The target is a dual specificity protein phosphatase family protein from Chloroflexota.

Target sequence: MCAKGQNLLAWVEERLYAAGGEHIPATWADFADSTGIGAILHLSGGGPEPFLGPTPRRFLWLRVEDEKLAGMEDRRLAAEFIHASLEAGEKVLLHSTEGRHRTRWAYVAYGLYVGRKLSRVLREAAEKPWLAPYHTDRDLWRAFQEHSKAVRLN

Starting nanobody, numbered sequentially: QVQLVESGGGLVQAGDSLRLSCAASGLTSSINVMGWFRQAPGREREFVASILLFDGSTYGTDSVKGRFAISRDNAKNTMYLQMNSLKPEDTAVYYCAANYWFTTDDSYRYWGQGTQVTVSS

All structures and binding effects here are computed rather than measured, and may be mistaken.

Q: In the binder's CDR3, Trp101 packs against target Leu60, Glu80, Phe81 and Ala84, while Ser107 grazes target Arg58. Could W101F+S107G weaken the interaction?

A: Yes, it likely weakens it greatly. No reliable pose emerges. The smaller ring may underfill this largely hydrophobic patch, though glycine could also loosen the loop.

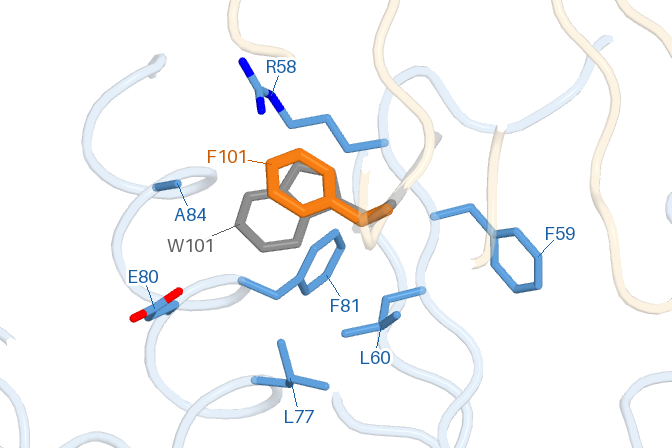
W101F near target Leu60 and Phe81, with old side chains gray, new ones orange and target residues blue. Each close-up shows one of several predicted models, with close polar atoms joined by dashes; the discussion ignores those that don't recur across predictions.

Q: Binder Tyr100 rests on target Leu77, and binder Asp105 forms a salt bridge with target Arg58. Is Y100F+D105Y+S107K a poorer binder than the parent, still the starting design?

A: Yes, it is predicted to be far poorer. The pose shifts. Phe100 keeps Leu77, Lys107 finds no steady partner, and Tyr105 lies against target Arg58 and Ala88, hydrogen bonding to Glu90. These contacts may not repay the lost charge pair.

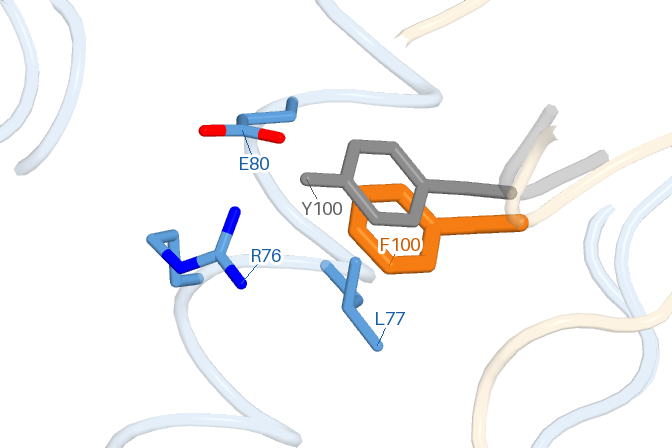
Y100F beside target Arg76, Leu77 and Glu80.

Q: Binder Thr103 brushes target Arg57 and Arg58, near Asp105's salt bridge. If we introduce T103W+D105Y, should we expect improvement?

A: No, expect a steep decline. The mutant has no dependable placement. Again the acid facing Arg58 is gone, and tryptophan may also crowd the loop.

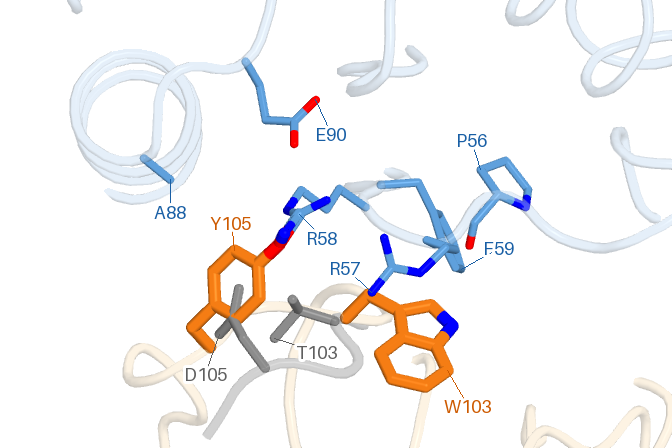
T103W+D105Y near target Arg57, Arg58 and Glu90.

Q: Could W101R+T103I, replacing the ring on target Leu60 and Phe81 and the threonine beside target Arg58, weaken the interaction?

A: Yes, probably severely. No convincing complex forms. Arginine would bring charge into a mostly nonpolar site, a plausible cost that cannot be separated from the isoleucine's effect.

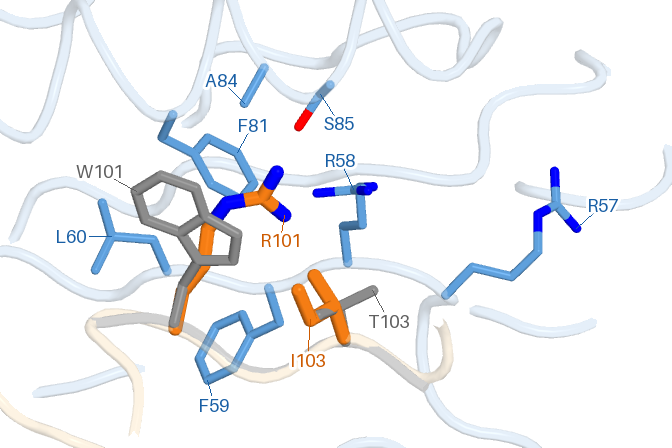
W101R+T103I overlaid on the parent's pose, near target Arg58, Leu60 and Phe81.

Q: Binder Phe102 packs on target Arg57 and Phe59 and shares a backbone hydrogen bond with Phe59. Is F102P+S107A, which also trims the serine near Arg58, a poorer binder?

A: Yes, far poorer by prediction, with no settled pose. Proline lacks a backbone NH and restricts the chain, so it may disrupt pairing with the target's strand.

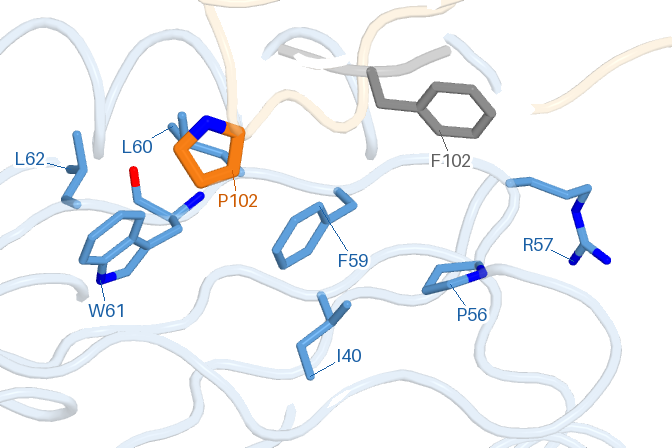
F102P overlaid on the parent's pose, near target Arg57 and Phe59.

Q: Leu52 in the binder's CDR2 leans on target Phe59, and Tyr100 on target Leu77. Should we expect L52M+Y100I to improve binding?

A: No, expect a decline. Ile100 still meets Leu77, but Met52 hardly reaches Phe59, and binder Ser30 loses its hydrogen bond to target Glu73. Looser packing may be responsible.

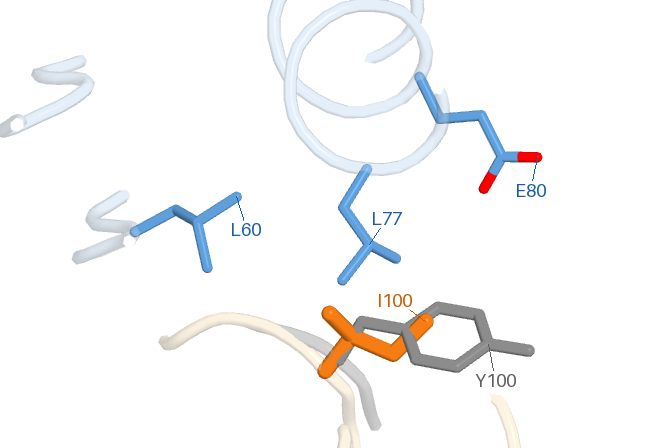
Y100I beside target Leu60, Leu77 and Glu80.

Q: Binder Phe54 lies against target Trp61, and Trp101 spans the patch from Leu60 to Ala84. Could F54L+W101F weaken the interaction?

A: Yes, it likely does. Leu54 touches target Trp61 and Arg63. Phe101 contacts target Arg58, Leu60 and Phe81 but misses Glu80 and Ala84, suggesting it is too short to reach their helix fully. Binder Thr104 gains a backbone hydrogen bond to target Arg57, while Ser30 loses its bond to Glu73.

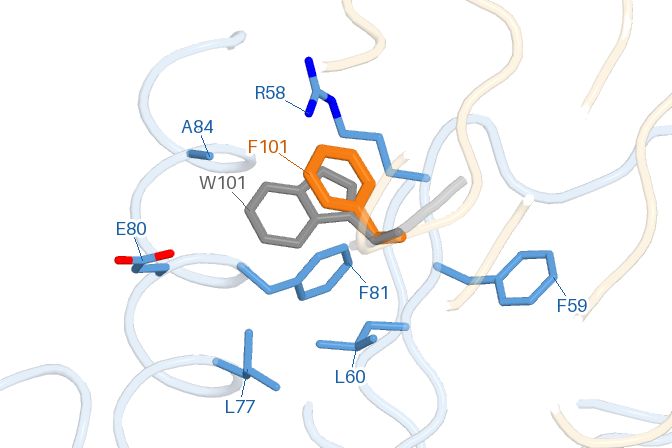
W101F among target Arg58, Leu60, Glu80, Phe81 and Ala84.

Q: Binder Ser57 and Arg109 have no steady partners, unlike Trp101 in its patch. Is S57G+W101F+R109D a poorer binder?

A: Yes, it is modelled as much poorer, and its position is unresolved. Losing tryptophan is the recurring suspect, but contacts do not explain why this mutant fares worse than the previous one.

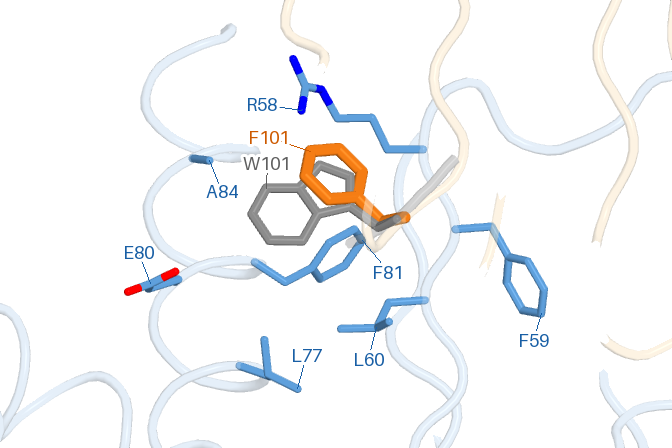
W101F near target Leu60, Phe81 and Ala84.

Q: Asn32 in the binder's CDR1 skims target Leu60 and Trp61, Ser107 skims Arg58, and Arg109 is unengaged. Should we expect N32D+S107T+R109E to help?

A: No, expect a large decline. No trustworthy pose appears, which such light contacts do little to explain. Aspartate may be poorly tolerated beside nonpolar residues.

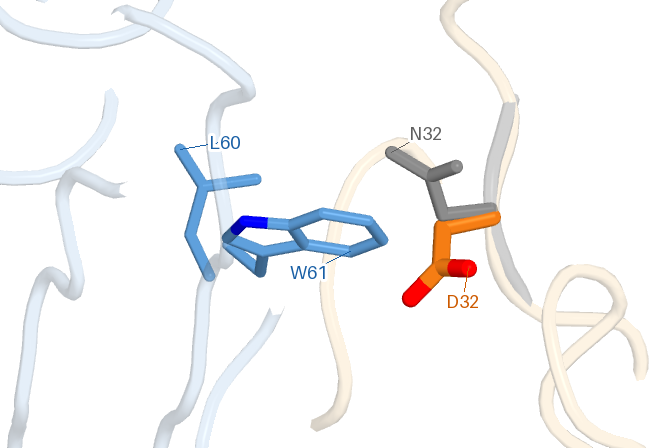
N32D overlaid on the parent's pose, beside target Leu60 and Trp61.

Q: Binder Ser30 hydrogen bonds to target Glu73, and Phe54 packs on target Trp61. Could S30R+F54I weaken the interaction?

A: Unlikely; it should strengthen it, and this mutant becomes the parent. Arg30 lies along target Glu73 and Leu77 and forms a salt bridge with Asp74. Ile54 touches target Pro48 and Trp61, while binder Leu52 picks up Trp61 and binder Tyr59 picks up target Phe59. A long, positive side chain plausibly suits the acidic helix, though either substitution may contribute.

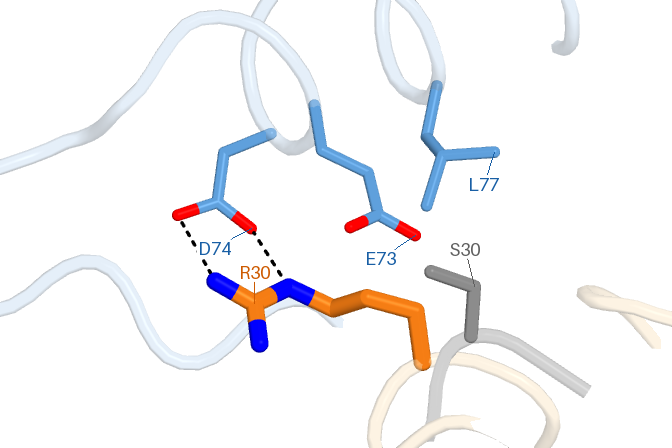
S30R beside target Glu73, Asp74 and Leu77.

Q: Binder Asn32 now only grazes target Trp61, and Ser57 remains unengaged. Is N32F+S57A a poorer binder than this parent?

A: No, it is predicted to be better, and both substitutions carry forward. Phe32 packs against target Phe59, Leu60 and Trp61, while Ala57 has no steady contact. Covering this nonpolar strand probably outweighs Leu52 leaving Trp61 and Ile54 leaving Pro48.

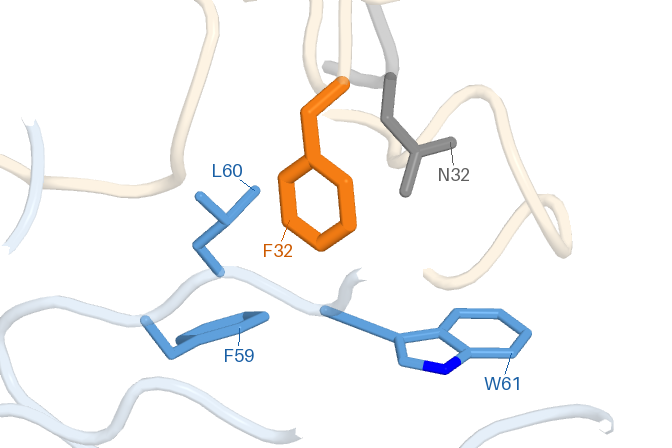
N32F beside target Phe59, Leu60 and Trp61.

Q: With binder Phe32 on that strand and Tyr100 on target Leu77, should we expect F32N+Y100F to improve binding?

A: No, expect a decline. Phe100 keeps Leu77, but Asn32 only brushes target Leu60 and Leu77. Binder Arg30 loses its salt bridge to Asp74 and approaches the like-charged target Arg76. Both reduced packing and poorer charge pairing could matter.

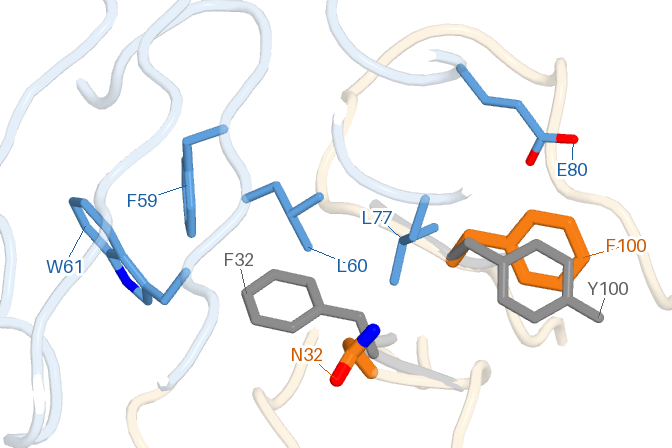
F32N+Y100F near target Phe59, Trp61 and Leu77.

Q: Binder Phe32 covers target Phe59 through Trp61, Leu52 touches Phe59, and Ile54 touches Trp61 and Arg63. Could F32N+L52F+I54F weaken the interaction?

A: Unlikely; it should strengthen it, making this the new parent. Asn32 hydrogen bonds to the backbone of target Trp61. Phe52 packs on target Thr55 and Phe59, and Phe54 on Pro48, Phe59 and Trp61, although binder Phe102 loses its packing on Phe59. The CDR2 rings may take over the nonpolar surface, leaving asparagine to satisfy the backbone. Position 32's value thus seems to depend on its neighbors.

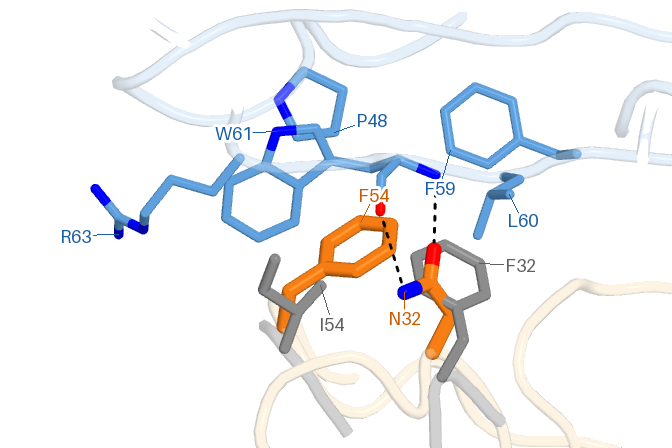
F32N+I54F near target Pro48, Phe59 and Trp61.

Q: Binder Asn32 bonds to target Trp61's backbone, while Phe102 packs on target Thr55 and Arg57 and pairs with Phe59's backbone. Is N32L+F102K a poorer binder?

A: Yes, much poorer in the prediction. Leu32 packs on Phe59 and Trp61 but cannot make the side-chain hydrogen bond. Lys102 keeps the backbone pairing and bonds to target Thr55 and Pro56's backbone, while Trp101 slips off Ala84. The new polar contacts may not replace a ring's packing, especially near positive Arg57.

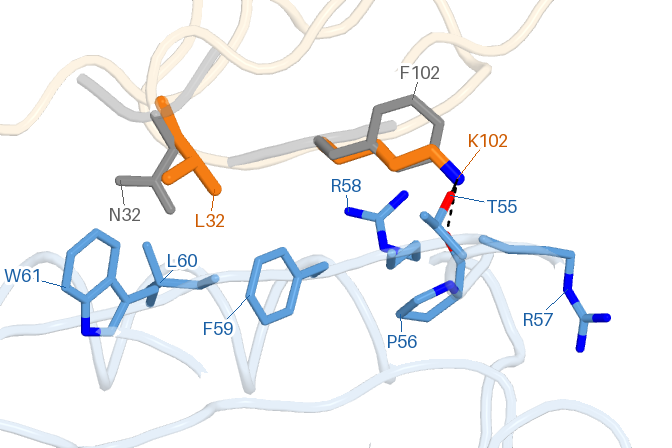
N32L+F102K along target Thr55 through Trp61.

Q: Should we expect improvement from N32Y+W101Y, replacing the binder's hydrogen bond to target Trp61 and its ring between Leu60 and Ala84?

A: No, expect a sharp decline. The pose moves, and Tyr32 packs on target Phe59 and Trp61. Tyr101 hydrogen bonds to target Arg58 and touches Leu60 and Phe81, but misses Glu80 and Ala84. Binder Phe52 leaves Thr55 and Phe54 leaves Phe59, suggesting that another ring at 32 competes for space.

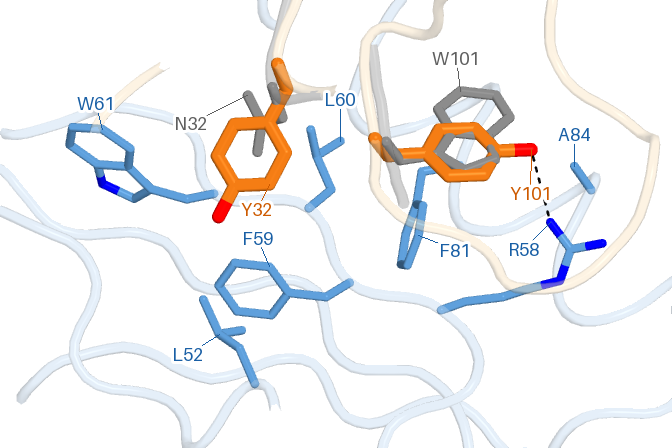
N32Y+W101Y near target Arg58, Phe59, Trp61 and Phe81.

Q: Binder Phe54 contacts target Pro48, Phe59 and Trp61, and Trp101 still fills its patch. Could F54L+W101V weaken the interaction?

A: Yes, likely by a wide margin. No credible pose remains. Both side chains shrink, and valine probably leaves much of tryptophan's site empty.

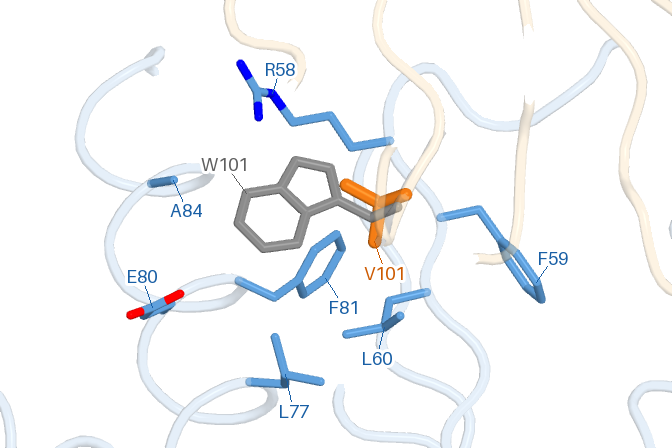
W101V overlaid on the parent's pose, near target Leu60, Phe81 and Ala84.

The best design overall is the parent produced by F32N+L52F+I54F. It differs from the start by S30R+L52F+S57A and is predicted to bind far better, with a confidently modelled interface.

Final sequence: QVQLVESGGGLVQAGDSLRLSCAASGLTSRINVMGWFRQAPGREREFVASIFLFDGATYGTDSVKGRFAISRDNAKNTMYLQMNSLKPEDTAVYYCAANYWFTTDDSYRYWGQGTQVTVSS

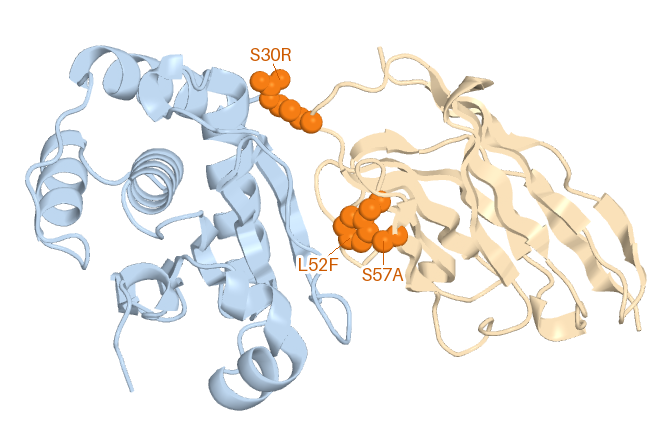
The final complex, with the target pale blue, the binder pale orange and side chains that differ from the start as orange spheres.

The predictions favor a binder that covers the target's Arg58 to Trp61 strand and the neighboring helix. They favor tryptophan at binder position 101, reaching target Leu60, Glu80, Phe81 and Ala84, and phenylalanine at 102, with its backbone paired to Phe59. Phenylalanines at 52 and 54 cover target Pro48, Thr55, Phe59 and Trp61. Alongside them, asparagine suits position 32 by bonding to Trp61's backbone. Binder Tyr59 and Tyr100 add packing on target Thr55 and Leu77, respectively.

At the edges, the predictions favor complementary charges: binder Arg30 against target Glu73 and Asp74, and binder Asp105 against target Arg58. Binder Arg109 remains near the like-charged target Arg76, although both mutants making it acidic are predicted to be far worse.

The predictions disfavor replacing Trp101 with smaller or charged residues, putting proline or lysine at 102, trading Asp105 for tyrosine, and placing leucine or tyrosine at 32 once both CDR2 rings are present. Every substitution comes with others, so these individual preferences remain inferences.